# Mutating a nanobody against a Strongyloidea 8.9 kDa family protein

The target is a member of the 8.9 kDa protein family from Strongyloidea, possibly a single domain of it.

Target sequence: MQRVVVLFALVALICAQNNRLPCGFTCTRTAEFRVSIDGRMTTATCTANNANPAERCPGCCQARALAAGLTANRAGGFPSNNGVDCVCCINNPC

Starting nanobody: QVKLQESGGGLVQPGESLTLSCAVSVRISDFIPVGWYRQAPGKQREMVASIFSDGGTYYLDSVKGRFTVSRDNTKNTVKLQMNSLKPEDTAIYYCNAHGLRGGLFKSYWGQGTQVTVSS

The target's site includes strand residues Phe25, Phe78 and Cys89, helix residues Asn73 and Arg74, and loop residues Ser80 and Asn81. Numbering is sequential along each chain, with no antibody scheme. All structures and binding outcomes here are computed, not measured. Each round mutates the template, the best nanobody so far, and is compared with it.

## Round 1: Phe105→Lys

In CDR3, Phe105 rests against the target's Phe25, Ala75, Gly76 and Cys89, and forms a backbone hydrogen bond with Asn73. Does lysine make the binder less sticky?

No, it is predicted to be about equally sticky, and the template stays. The binder docks differently, with Lys105 against target Gly59, so the tie does not show that lysine suits the original hydrophobic patch.

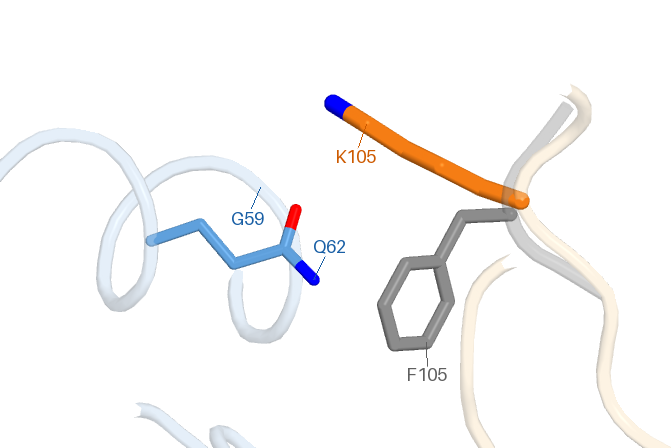
Phe105→Lys near target Gly59 and Gln62, with the old binder laid onto the new pose (old side chain gray, new one orange, target residues blue). Each close-up shows one of several predicted models, with close polar atoms joined by dashes; the description keeps to bonds found in a majority of the models.

## Round 2: Pro33→Ile + Gly103→Arg + Phe105→Trp

Pro33 in CDR1 touches target Phe78, Gly103's backbone hydrogen-bonds to target Arg74 and Asn91, and Phe105 covers the patch around target Phe25. Will these mutations let the binder engage more strongly?

No, less strongly, by prediction. No reliable docking emerges. Arginine may be repelled by target Arg74, or tryptophan may be too large, but the effects cannot be separated.

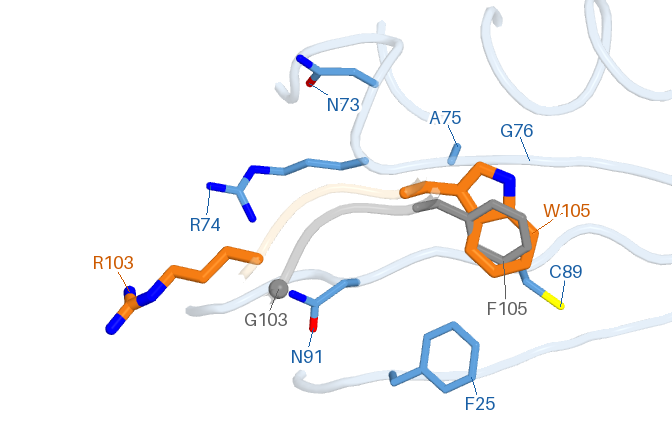
Phe105→Trp and Gly103→Arg with target Phe25, Arg74 and Asn91.

## Round 3: Tyr58→Leu + Leu100→Phe + Gly103→Pro

Tyr58 in CDR2 grazes target Ser80. In CDR3, Leu100 meets target Phe25 and Asn91, while Gly103 bonds to Arg74 and Asn91. Does this set give the target a stronger partner?

No, the predicted partner is far weaker, and its placement is uncertain. Proline restricts the backbone and lacks an amide hydrogen, which could disrupt Gly103's bonds, though the other mutations may contribute.

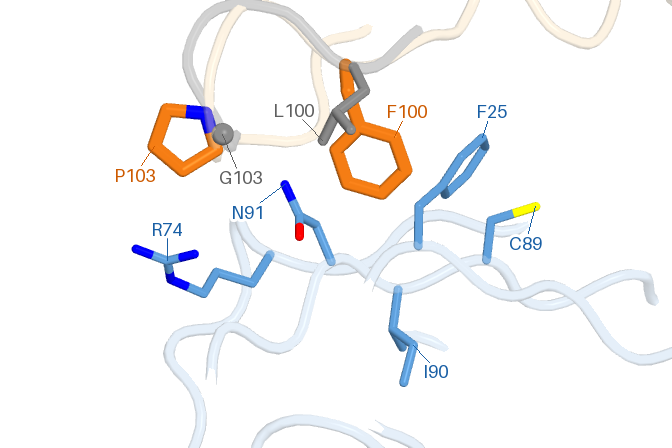
Leu100→Phe and Gly103→Pro with target Phe25, Arg74 and Asn91.

## Round 4: Pro33→Tyr + Phe52→Glu + Leu104→Ile

Pro33 and CDR2's Phe52 share target Phe78, and Phe52 also reaches Asn81. Leu104 lies against target Asn73 and Arg74. Does this variant become less sticky?

Yes, it is expected to be less sticky, with no dependable binding geometry. A charged glutamate beside the target's Phe78 ring is one plausible cause.

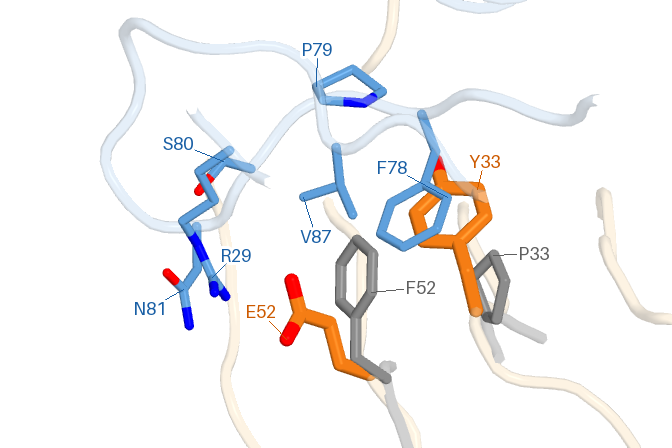
Phe52→Glu and Pro33→Tyr with target Phe78, Pro79 and Asn81.

## Round 5: Phe52→Tyr + Gly56→Tyr + Leu104→Pro

Phe52 contacts target Phe78 and Asn81, Gly56 skims Asn81, and Leu104 meets Asn73 and Arg74. Will the binder engage more strongly with these replacements?

No, predicted engagement is far weaker, and the docking is unresolved. The tyrosines could crowd CDR2, or proline could distort CDR3.

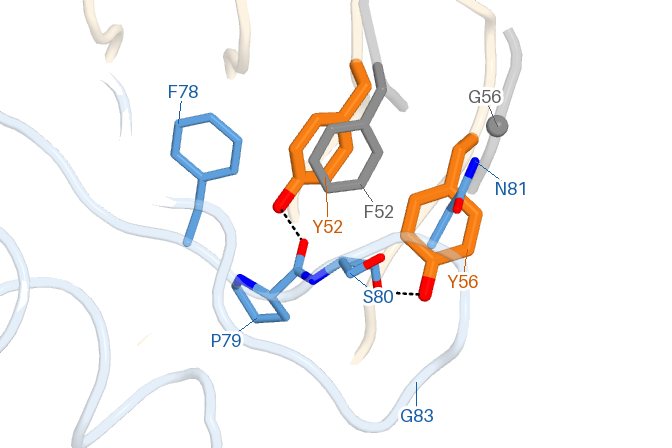
Phe52→Tyr and Gly56→Tyr with target Phe78, Ser80 and Asn81.

## Round 6: Leu100→Arg

Leu100 sits against target Phe25 and Asn91. Does arginine here give the target a stronger partner?

No, a far weaker one is predicted, with no trustworthy placement. This mutation acts alone, suggesting that a long, charged side chain poorly replaces leucine's compact, nonpolar contact.

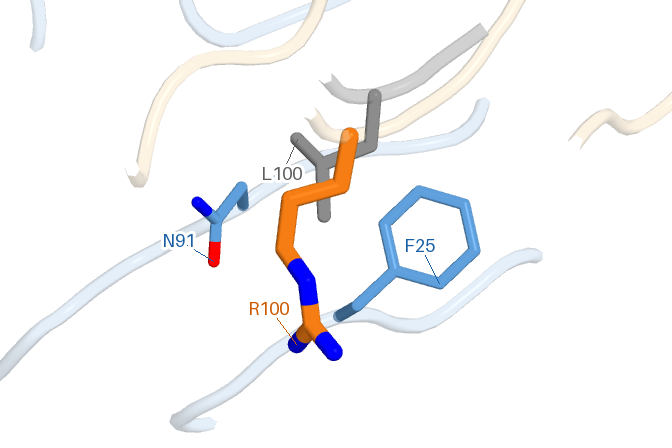
Leu100→Arg with target Phe25 and Asn91.

## Round 7: Phe52→Met

Phe52 leans on target Phe78 and Asn81. With methionine, does the binder become less sticky?

No, it is predicted to be stickier and becomes the template. Met52 keeps target Phe78 and trades Asn81 for nonpolar Val87. The binder's Met47 gains target Ala54, its Tyr58 gains Pro53, and its Asp54 forms a salt bridge with Arg29. A flexible hydrophobic chain probably lets this face settle more closely.

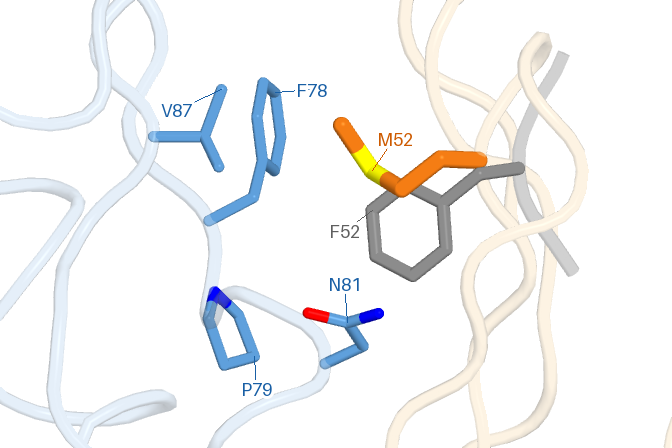
Phe52→Met with target Phe78, Asn81 and Val87.

## Round 8: Gly56→His

Gly56 only brushes target Asn81. Will histidine let the binder engage more strongly?

No, less strongly in the model. His56 makes fuller contact with Asn81, but the binder's Tyr58 loses target Gly83. The added bulk may nudge CDR2 out of position.

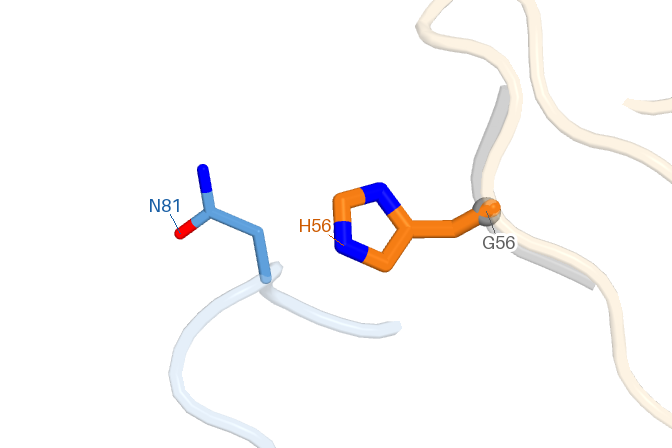
Gly56→His beside target Asn81, with the old binder laid onto the new pose.

## Round 9: Ile32→Val + Asp54→Ser + Tyr58→Trp

Ile32 touches target Phe25, Asp54 pairs with Arg29, and Tyr58 lies against Pro53, Pro79 and Gly83. Does the target get a stronger partner from this combination?

No, a weaker one is predicted. Val32 meets target Phe78 instead, Trp58 touches Ala54 and Pro79, and Ser54 finds no lasting contact. Losing the salt bridge may matter, but that change is not isolated.

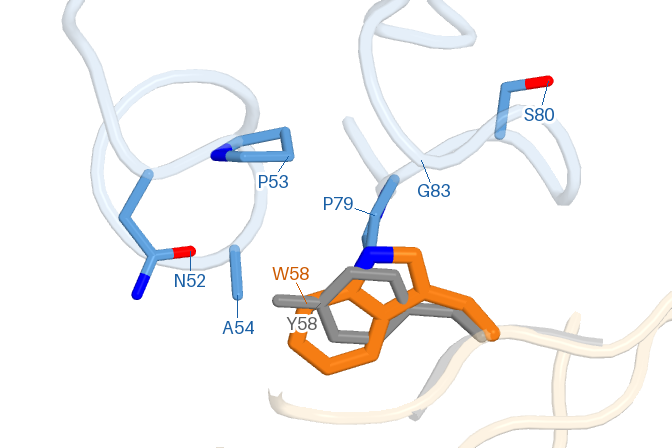
Tyr58→Trp with target Pro53, Ala54, Pro79 and Gly83.

## Round 10: Tyr58→Asn

Tyr58 spans target Pro53, Pro79 and Gly83. Does asparagine leave the binder less sticky?

Yes, far less sticky, according to the prediction. Asn58 hydrogen-bonds to the backbone of target Ser80, but the ring's contacts vanish. The binder's Met47 also loses target Pro79, and the salt bridge to Arg29 breaks. A small polar group apparently cannot replace tyrosine's broad surface against the prolines.

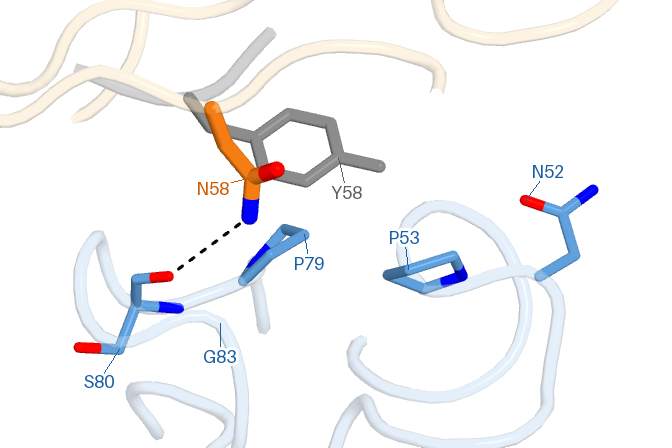
Tyr58→Asn with target Pro53, Pro79, Ser80 and Gly83.

## Round 11: Ile32→Leu + Pro33→Phe + Gly56→His

Ile32 contacts target Phe25, Pro33 contacts Phe78, and Gly56 grazes Asn81. Will this trio let the binder engage more strongly?

Yes, stronger engagement is predicted, and this becomes the template. Leu32 reaches target Phe25, Phe78 and Cys89, while Phe33 stays on Phe78. His56 bonds to the backbone of target Pro79 and touches Ser80 and Asn81, though Met52 loses target Val87. Since histidine alone did worse, the gain likely comes from better hydrophobic coverage by CDR1.

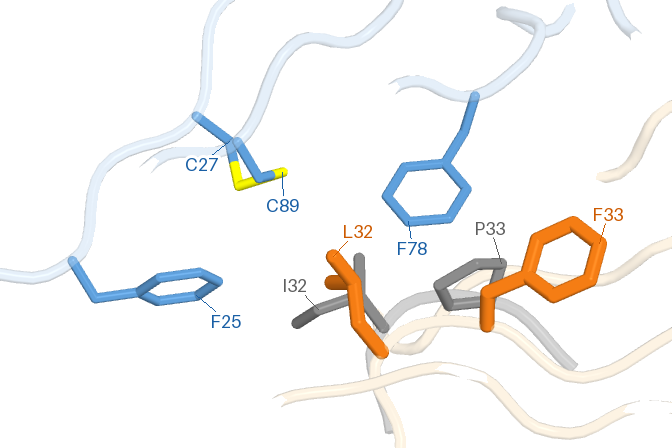
Ile32→Leu and Pro33→Phe with target Phe25, Phe78 and Cys89.

## Round 12: His56→Gly

His56 hydrogen-bonds to target Pro79 and lies against Ser80 and Asn81. Does restoring glycine give the target a stronger partner?

Yes, a stronger one is predicted, and it takes over as template. Gly56 scarcely reaches Asn81, but Met52 regains target Val87. As in round 8, histidine seems to cost its neighbors more than it contributes.

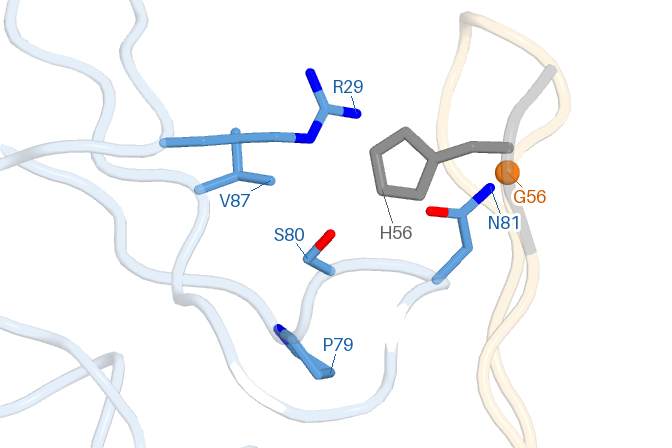
His56→Gly with target Pro79, Ser80, Asn81 and Val87.

## Round 13: Leu32→Met + Tyr58→Met + Phe105→Leu

Leu32 touches target Phe78 and Cys89. Tyr58 bonds to target Asn52 and covers Pro53, Ala54 and Pro79. Phe105 bonds to target Asn73 and fills a broad patch including Phe25, Ala75 and Phe78. Does the variant become less sticky?

Yes, predicted stickiness falls sharply, and no convincing complex forms. Removing Tyr58's ring is a suspect, given round 10, but the blame cannot be assigned.

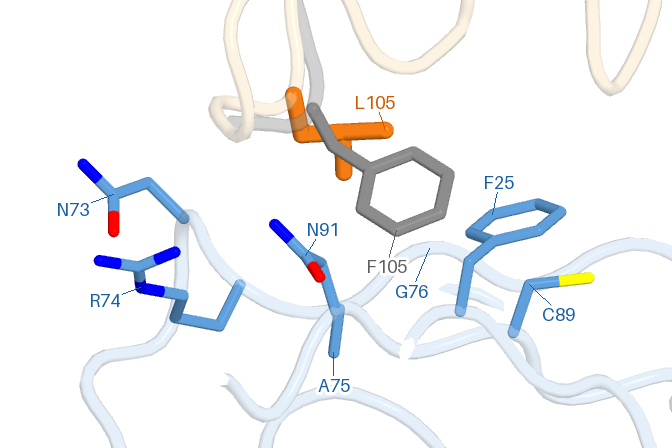
Phe105→Leu with target Phe25, Asn73, Ala75 and Cys89.

## Round 14: Gly103→Leu

Gly103 hydrogen-bonds through its backbone to target Arg74 and Asn91. Will leucine let the binder engage more strongly?

No, far less strongly in the prediction, which leaves the docking uncertain. The loop probably needs glycine's small size or backbone freedom, consistent with the arginine and proline variants.

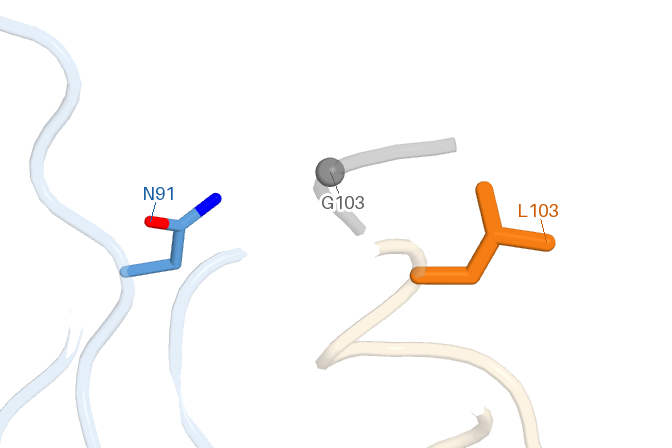
Gly103→Leu beside target Asn91, with the variant laid onto the earlier design's pose.

## Round 15: Leu32→Ile + Leu104→Phe + Phe105→Leu

Leu32 meets target Phe78 and Cys89, Leu104 meets Asn73 and Arg74, and Phe105 fills the patch around Phe25. Do these mutations give the target a stronger partner?

Yes, the modelled partner is stronger and becomes the template. Ile32 touches target Cys27 and Phe78, and Phe104 keeps Asn73 and Arg74. Leu105 retains target Phe25, Ala75 and the backbone bond to Asn73, while Tyr58 loses target Asn52 and Ala54. A ring beside Arg74 could offer a cation–π interaction, but the contacts alone do not explain the gain.

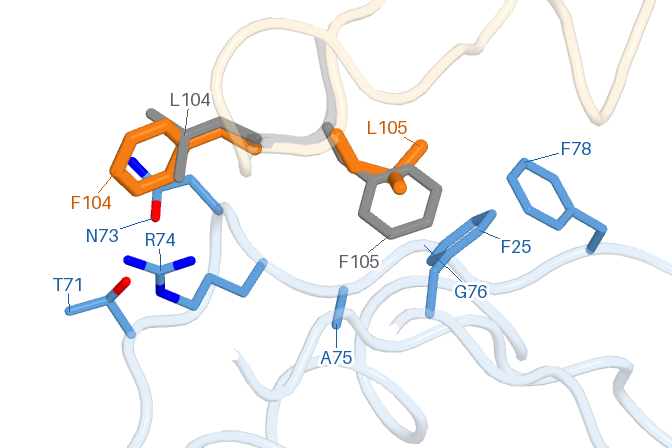
Phe105→Leu and Leu104→Phe with target Phe25, Asn73, Arg74 and Ala75.

## Round 16: Thr57→Gln

Thr57 in CDR2 lightly brushes target Ser80 and Asn81. Does glutamine make the binder less sticky?

No, about equally sticky by prediction, so the template stays. Gln57 only skims Asn81, suggesting that this position is peripheral.

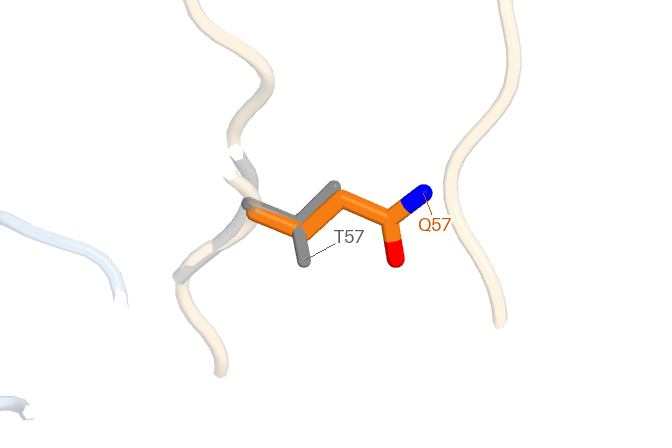
Thr57→Gln, with no target residue close enough to be drawn.

## Round 17: Phe33→Pro + Phe104→His + Leu105→Phe

Phe33 touches target Phe78, Phe104 touches Asn73 and Arg74, and Leu105 touches Phe25 and Ala75 while bonding to Asn73. Will this set let the binder engage more strongly?

No, far weaker engagement is predicted. Pro33 keeps target Phe78, Phe105 covers a wider patch, and Tyr58 gains target Gly83. However, His104 loses target Arg74 and Ile32 loses Cys27. Those losses, or the smaller side chain at 33, may outweigh the gains.

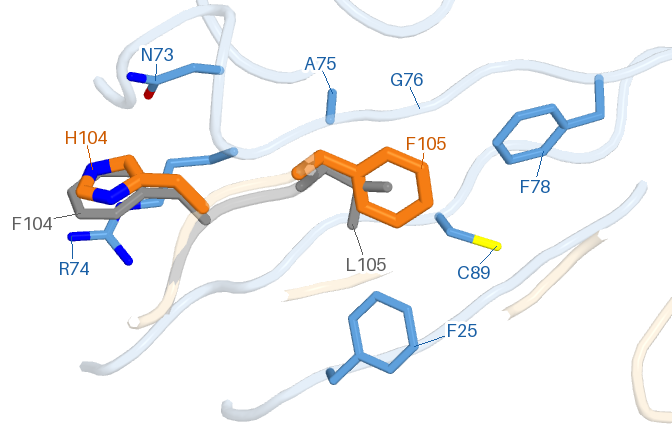
Leu105→Phe and Phe104→His with target Phe25, Asn73, Arg74 and Phe78.

## Round 18: Phe33→Leu + Leu100→Arg + Phe104→Val

Phe33 rests on target Phe78, Leu100 on Phe25 and Asn91, and Phe104 on Asn73 and Arg74. Does this variant give the target a stronger partner?

No, a far weaker one is expected, with no credible docking. Arg100 was damaging alone and could suffice, though losing both rings may add to the cost.

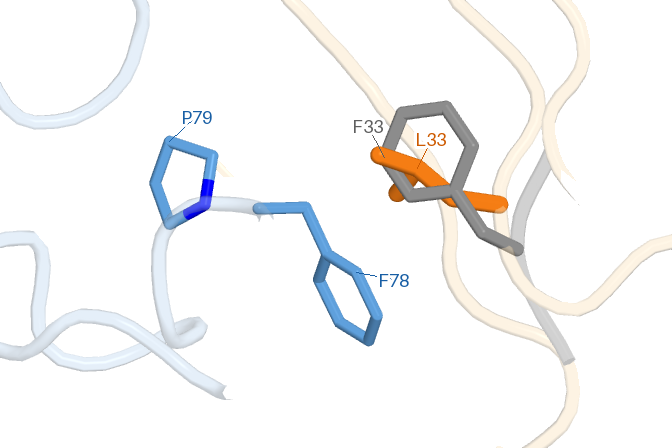
Phe33→Leu with target Phe78 and Pro79.

## The final design

The best design comes from round 15 and carries Pro33→Phe + Phe52→Met + Leu104→Phe + Phe105→Leu relative to the start. It is predicted to bind far better, with a confidently modelled interface.

Final sequence: QVKLQESGGGLVQPGESLTLSCAVSVRISDFIFVGWYRQAPGKQREMVASIMSDGGTYYLDSVKGRFTVSRDNTKNTVKLQMNSLKPEDTAIYYCNAHGLRGGFLKSYWGQGTQVTVSS

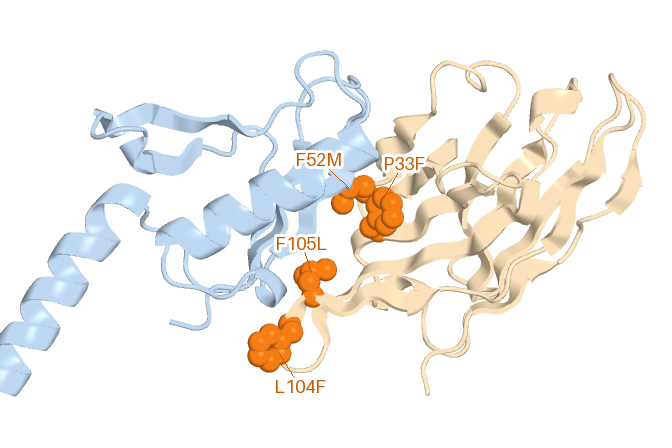
The whole final complex, with the target pale blue, the binder pale orange and side chains that differ from the start as orange spheres.

## What this target wants from a binder

The predictions favor hydrophobic coverage of target Phe78, which the binder's Ile32, Phe33, Met52 and His98 surround. Flexible Met52 also reaches target Val87. Nearby, they favor Tyr58's ring against target Pro53 and Pro79, accompanied by framework Met47.

In CDR3, they favor nonpolar Leu100 against target Phe25, and glycine at 103 for backbone bonds to Arg74 and Asn91. Phe104 beside target Arg74 and Leu105 on Phe25 and Ala75 complete the interface, although their benefit, like Phe33's, appears only in combination.

The predictions argue against arginine at 100, replacing Gly103, a small polar residue at 58 and histidine at 56. A new hydrogen bond is a poor trade here when hydrophobic contacts are lost with it.